# Designing a nanobody against a bacterial NUDIX hydrolase

The target is a bacterial NUDIX hydrolase, from a family of enzymes that typically cleave nucleoside diphosphate derivatives.

Target sequence: MIFSGPKVGVGVVVERQGRVLVGQRRGSHGQGHWALPGGHLEAGECPLACAQRELAEETGLQLDEPRLVAVSNDLYPEGLHYLTLFVTGTLGEGEPRCLEPQKCAGWHWFEWDQIPEPRFLSLDNLLHRPLLKPR

Starting nanobody: QVQLQESGGGLVQAGGSLRLSCAASGSIGISLRTDWDRQAPGKQRELVATISLNGYTKYADSVKGRFTISRDNAKNTVYLQMNSLKPEDTAVYYCNALFDDEYYDLERYWGQGTQVTVSS

Folding the sequences together gives this model.
């Protein structure tokens, strides 16, 4: 199988009281799948800044002290190849808002072992097949 | 915003050849899948040919051996080479293509169509 890419994506892992923020995708492929906040890395953009930008754009939340914690190798059935970089940090105050309702059906907090199915490929890979570097 | 522009249609005598082009603009990448469809007067739209990102092709039985779909990724263009044309190939030909607009946000885009008329 020949793939286009790889492209680089960013997933934002934000936690409060041991729960992680996820939302259901809307209006595209992967509709109804549970996913982390995130998106495509732009040309010239630092992945840590990308995580902060995507979280703010999608939820209004501020991510402080961003750091890379995982990588996934995402091979989509259409022949897309993404590497997804997972970034976490310290979460500012406030509750997540659904700022892009055309793309997401809302944001919810779940225990790591209770995230509903179906899951977006990058999240499933994070949970079961992460690529972690010694750092 | 992706836009698709078909070209290369026209009037041709039976047994002749035409090459249709489907040029994409406004995308960062190439299409994941491009289809050529056609619709003859009074008939349902039918799939003619498909090319995937992996290079796999598929053809309707009525055009196998006569039509070839191909692509030029540098020009972001998909071609349909139509040889040994028959009057029954007369139709409006449409391209449509699937693109990744953002992080696995796949969207399908359609061209306006180009007329192919094959005279006997």
């Amino acid at each position: 199988m020949i793939f286009s890419g790889p492209k680089v994506g960013v997933g934002v892992v934000v936690e409060r009281q041991g729960r992680v923020l996820v939302g259901q995708r809307r209006g595209s492929h992967g509709q109804g799948h549970w996913a982390l906040p995130g998106g495509h890395l732009e040309a010239g953009e630092c992945p840590l800044a990308c995580a902060q930008r995507e979280l703010a754009e999608e939820t209004g939340l501020q991510l402080d002290e961003p750091r890379l914690v995982a990588v996934s190798n995402d091979l989509y059935p259409e022949g897309l190849h993404y590497l997804t970089l997972f970034v976490t940090g310290t979460l500012g105050e406030g509750e997540p808002r659904c700022l892009e309702p055309q793309k997401c059906a809302g944001w919810h907090w779940f225990e790591w072992d209770q995230i509903p199915e179906p899951r977006f490929l990058s999240l499933d890979n994070l949970l079961h097949r992460p690529l972690l570097k010694p750092r | 915003q992706v836009q698709l522009q078909e070209s290369g249609g026209g009037l041709v005598q039976a047994g002749g050849s035409l090459r249709l082009s489907c040029a994409a603009s406004g995308s960062i990448g190439i299409s994941l899948r491009t289809d050529w469809d056609r619709q003859a007067p009074g008939k349902q739209r039918e799939l003619v040919a498909t090319i995937s990102l992996n290079g796999y092709t598929k053809y309707a039985d009525s055009v196998k051996g006569r039509f070839t779909i191909s692509r030029d990724n540098a020009k972001n263009t998909v071609y349909l080479q139509m040889n040994s044309l028959k009057p029954e190939d007369t139709a409006v030909y449409y391209c449509n293509a699937l693109f990744d607009d953002e992080y696995y946000d796949l969207e399908r885009y359609w061209g306006q169509g180009t007329q192919v008329t094959v005279s006997s």

The site includes target strands carrying K7, G39, H40, L80 and Y82, and loops around I2, H29, E78 and K103. The nanobody meets it with three binding loops, CDR1, CDR2 and CDR3. Numbering is sequential along each chain, with no antibody scheme applied. All structures and binding effects here are computed, and none has been tested experimentally.

## CDR3 and the target's strands

Binder D100 forms a salt bridge with target K7, touches L80 and hydrogen-bonds to Y82. Binder Y103 rests against target G9, G39, H40, Y82 and F120, and hydrogen-bonds to T84 and S122. What is the binding outcome of D100V+Y103S?

A predicted reduction. The mutant cannot be placed reliably on the target. Valine removes a charge and serine a broad ring, so either replacement could be responsible.

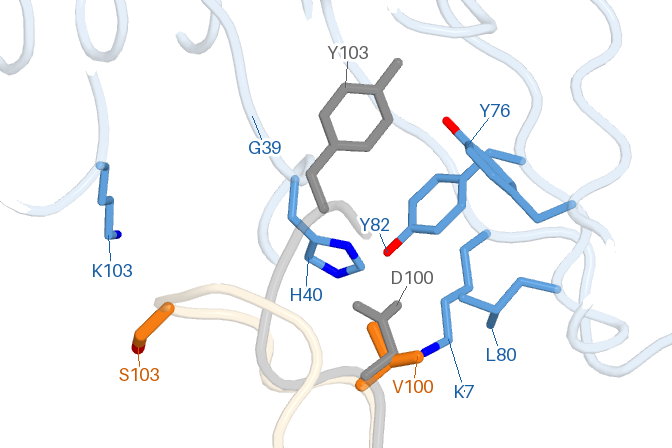
D100V+Y103S is overlaid on the earlier pose near target K7, H40 and Y82, with old side chains gray, new ones orange and target residues blue. Only one of the repeated predictions is pictured each time, with dashes for its possible hydrogen bonds; the text counts only contacts that most of the models share.

Binder E102 pairs with target K103 but lies near the negative E54. Binder Y104 touches target H29, Y76, E78, L80 and F120, hydrogen-bonding to E78 and, through its backbone, R25. Does E102N+Y104V attach better than the starting design?

No, it is predicted to attach less well, and its pose is uncertain. Losing the salt bridge, the ring or both may outweigh any relief from repulsion.

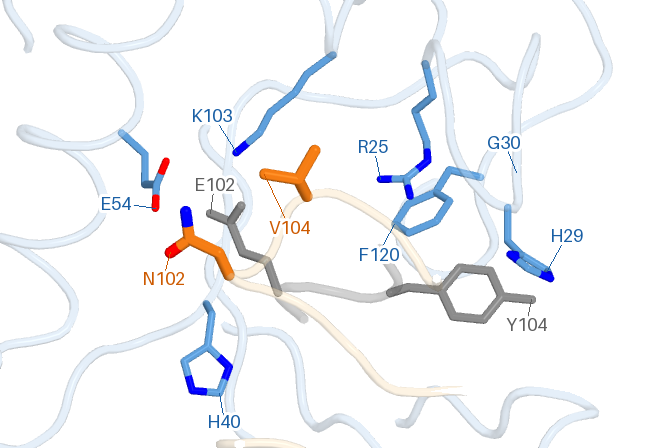
E102N+Y104V is overlaid on the earlier pose near target R25, H29, E54 and K103.

Binder L32 leans on target E78 and L80, while binder Y103 reaches target T84 and S122. Is binding lost with L32M+Y103H?

Yes, predicted binding declines, so the starting design stays. No dependable pose emerges. Histidine may be too small and polar to replace tyrosine, though methionine could also contribute.

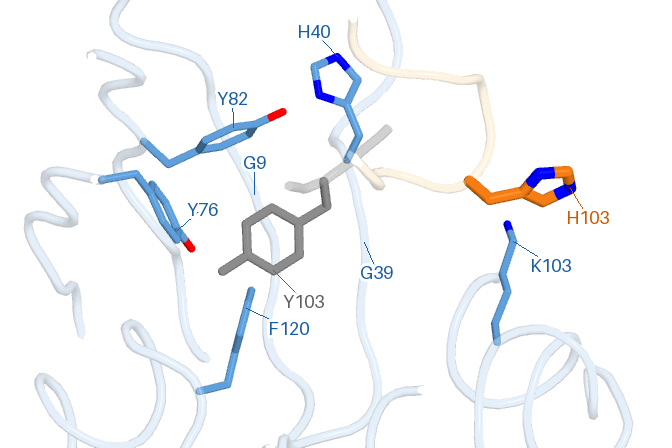
Y103H is overlaid on the earlier pose among target G39, H40, Y82 and F120.

## CDR1 and CDR3 along the site

Binder I28 has no consistent contact with the target. What does I28S do to binding?

It brings a predicted improvement and becomes the best design so far. The new serine hydrogen-bonds to target K7, which isoleucine's hydrocarbon side chain cannot do, and this probably explains the gain.

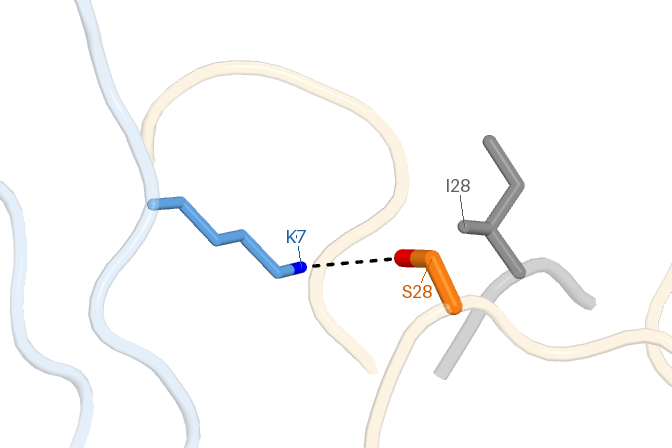
I28S is shown beside target K7.

Binder Y103 and Y104 both touch target F120, with the first also against Y82 and the second against H29 and Y76. Does the nanobody hold on better after Y103F+Y104P?

No, it is predicted to bind far less well, with no trustworthy pose. Phenylalanine drops a hydroxyl, while proline removes an aromatic ring and constrains the backbone. Their effects cannot be separated here.

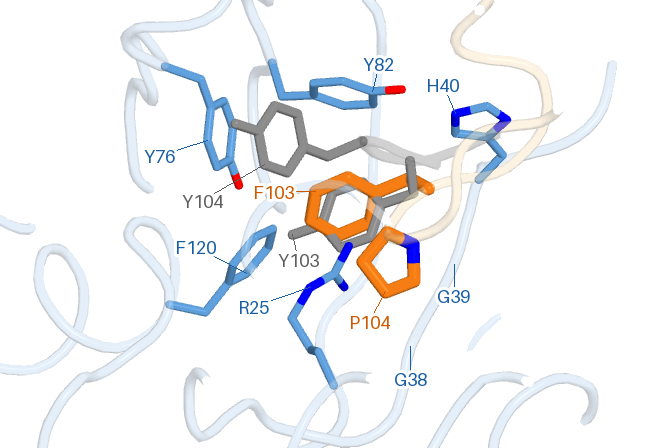
Y103F+Y104P is shown with target R25, Y76, Y82 and F120.

Binder I30 only grazes target S4. Is binding lost with I30L?

No, predicted binding improves, and I30L joins I28S. The backbone of binder L30 now hydrogen-bonds to target S4, although binder E102 also comes near another negative target residue, E42. Leucine branches farther from the backbone than isoleucine, which may let the loop settle more easily.

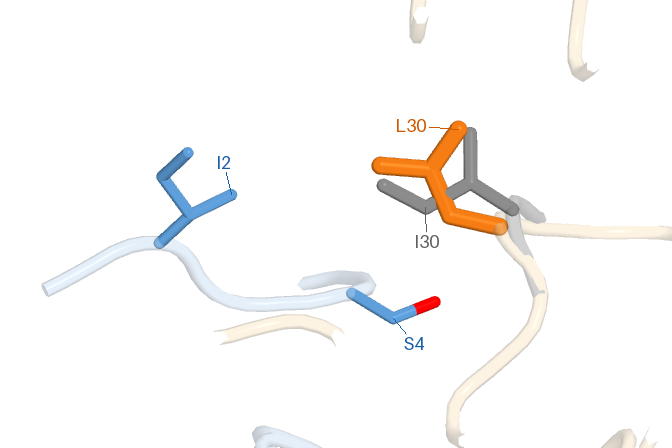
I30L is shown beside target I2 and S4.

Binder G29 brushes target S4, and binder E102 pairs with target K103 while close to E42 and E54. What is the outcome of G29D+E102D?

A computed improvement, and both replacements carry forward. Binder D29 forms a salt bridge with target K7, and binder D102 hydrogen-bonds to the backbone of target H40. The K103 pairing and the hydrogen bonds from binder S28 and L30 disappear. The new charge pair may help, as may a shorter acid at 102 among the target's acids, but neither is tested alone.

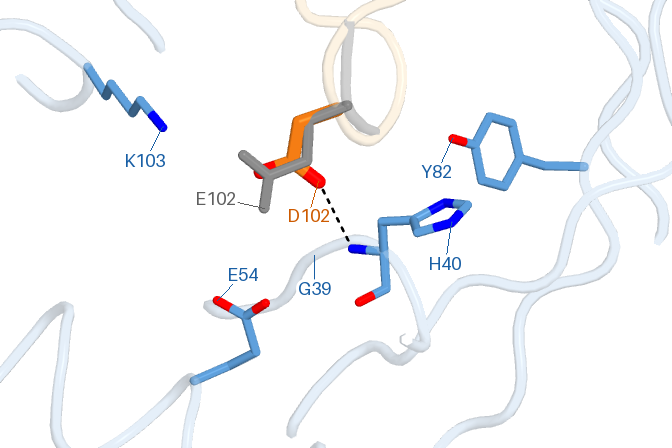
E102D is shown among target H40, E54 and K103.

Binder D29 now holds that salt bridge to target K7, and binder L106 rests on target H29. Does D29N+L106V attach better than the best design so far?

No, its predicted binding is far weaker. The pose shifts, and binder N29 makes only a hydrogen bond to K7. Binder V106 just skims target S28, and binder L98 loses contact with target H29. Both the missing charge and the reduced packing are plausible causes.

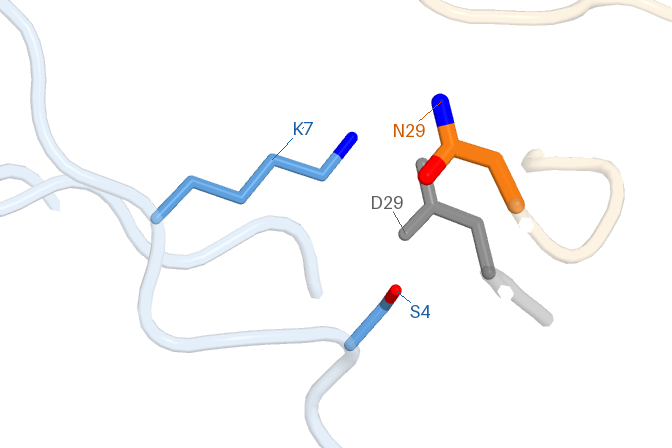
D29N is shown beside target S4 and K7.

## The aromatic pair and its neighbors

In the best design so far, binder Y104 lies against target H29, Y76, L80 and F120, with its backbone hydrogen-bonded to R25. Is binding lost with Y104F?

Yes, modeled binding falls sharply. Yet phenylalanine keeps these contacts and touches target E78, while binder D105 gains a salt bridge to target K103. The missing hydroxyl appears to matter, but the contacts do not explain why.

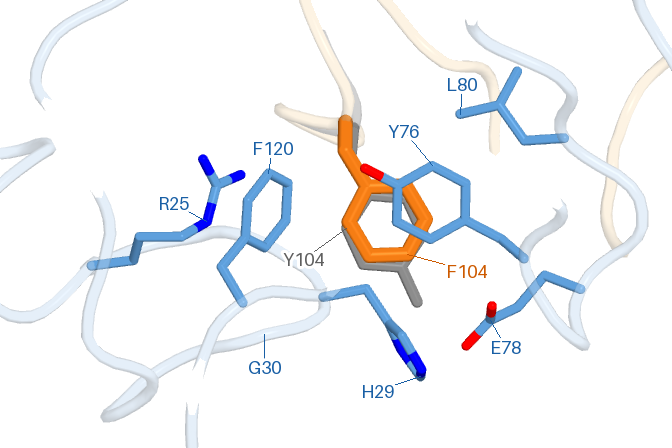
Y104F is shown among target H29, Y76, E78, L80 and F120.

Binder L30 now touches target I2, and binder Y103 still hydrogen-bonds to target T84 and S122. What happens to binding with L30V+Y103W?

No meaningful shift is predicted, and neither replacement is kept. Binder V30 touches target I2 and S4 and bonds backbone to backbone with F3. Binder W103 trades the T84 and S122 hydrogen bonds for packing and reaches target V10, G11 and G38. Broader contact may compensate for the lost bonds, or the two replacements may offset each other.

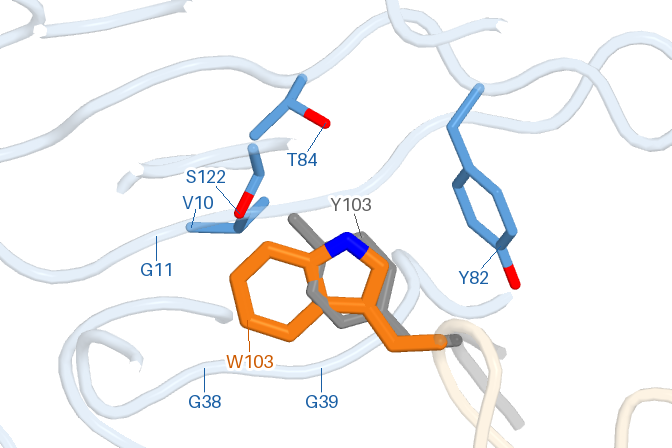
Y103W is shown among target V10, G11, Y82, T84 and S122.

Binder D102 bonds to the backbone of target H40, and binder Y103 sits against target G9, G39, Y82 and F120. Does D102E+Y103D make the nanobody attach better?

No, far weaker binding is expected, and the mutant has no reliable pose. Glutamate at 102 is accommodated in earlier designs, so suspicion falls mainly, without proof, on placing a small acid where a ring sat.

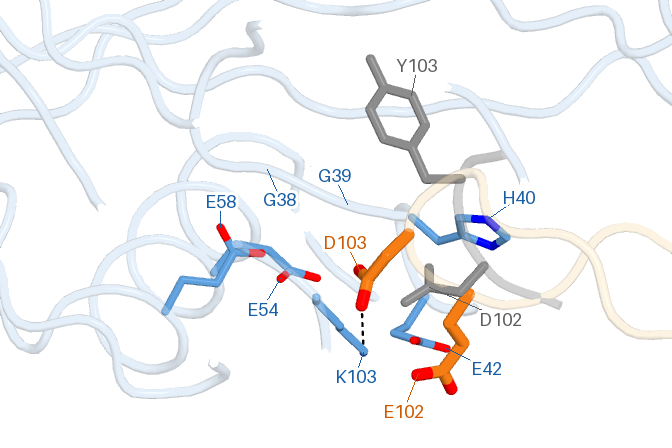
D102E+Y103D is shown near target H40, E42, E54, E58 and K103.

## Around the target's E78 loop and N-terminus

Binder N54, in CDR2, lies against target G79. Is binding lost with N54G?

Yes, it declines in the prediction. Glycine makes no lasting target contact, and removing the side chain probably costs packing and may loosen the loop.

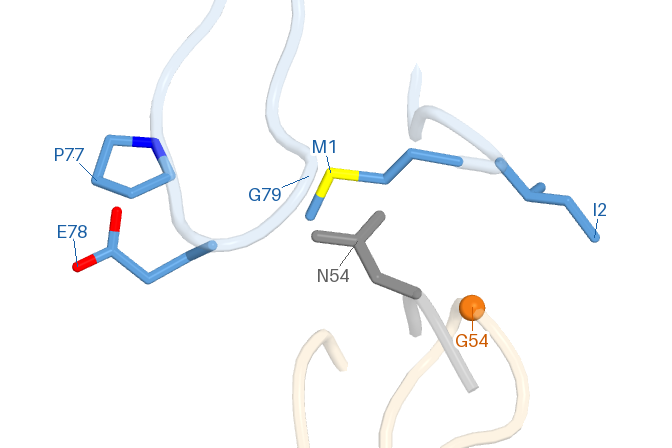
N54G is shown near target P77, E78 and G79.

Binder Y104 sits among target H29, Y76, L80 and F120, with a backbone bond to R25. What is the binding outcome of Y104W?

A large predicted reduction. Tryptophan keeps the packing partners and adds target E78, but loses the R25 bond. Since phenylalanine keeps that bond and also fares badly, the likelier lesson is that this spot prefers tyrosine's particular shape and hydroxyl.

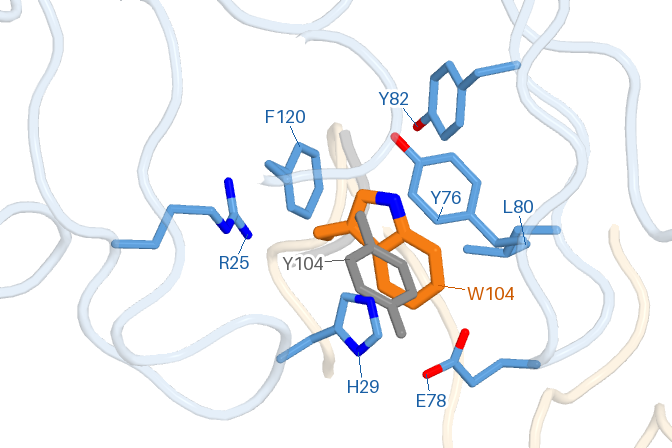
Y104W is shown among target R25, H29, Y76, E78 and F120.

Binder D29 pairs with target K7, and binder L30 touches target I2. Does the nanobody attach better with D29H+L30W?

No, it is expected to attach less well. Histidine merely rests against K7, while tryptophan still touches I2. As with asparagine at 29, losing the negative charge is a likely cost, though both mutants carry a second replacement.

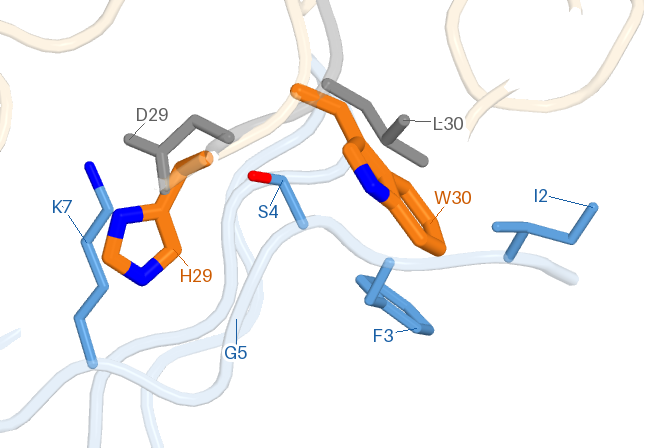
D29H+L30W is shown beside target I2, S4 and K7.

Binder L32 now leans on target L80, while binder Y56 has no regular target partner. Is binding lost with L32V+Y56R?

No, a gain is predicted, and both replacements are kept. Binder V32 touches target E78, and binder R56 still has no regular partner. Binder L53 picks up target L80, while binder Y103 gains a backbone bond to target R25 and leaves H40. A small resettling of the loops may be responsible, but neither replacement can be credited alone.

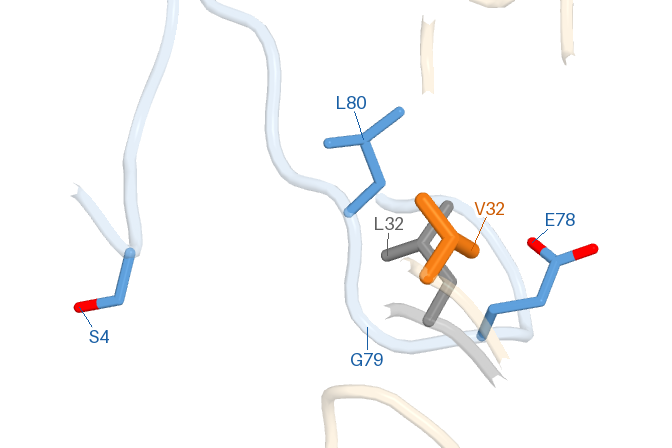
L32V is shown near target E78, G79 and L80.

## The whole interface

The best design overall is I28S+G29D+I30L+L32V+Y56R+E102D. It is predicted to bind far better than the start, with moderate confidence in the modeled interface.

Final nanobody: QVQLQESGGGLVQAGGSLRLSCAASGSSDLSVRTDWDRQAPGKQRELVATISLNGRTKYADSVKGRFTISRDNAKNTVYLQMNSLKPEDTAVYYCNALFDDDYYDLERYWGQGTQVTVSS

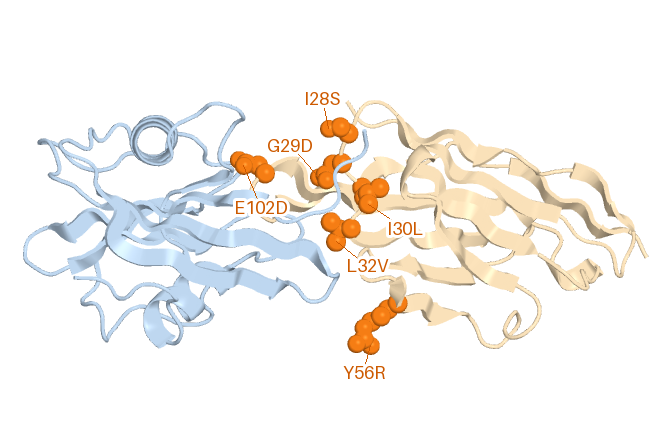
The whole complex shows the target in pale blue and the binder in pale orange, with side chains that differ from the start as orange spheres.

The predictions favor an interface built on two binder tyrosines. Y104 lies among target H29, Y76, E78, L80 and F120, where even phenylalanine and tryptophan are poor substitutes. Y103 combines a large ring with hydrogen bonds to target T84 and S122. Only tryptophan, accompanied by L30V, holds level there.

Around this pair, the predictions favor acids at binder 29 and 100 facing target K7, and a short acid at 102 near target H40 and K103, although this evidence comes from paired replacements. Binder serine 28 and leucine 30 suit the target's N-terminal stretch, while valine 32 and asparagine 54 sit along its E78 loop. The changes they discourage are replacing Y104, putting a smaller polar residue at 103, removing the charges that face K7, and stripping the side chain from 54.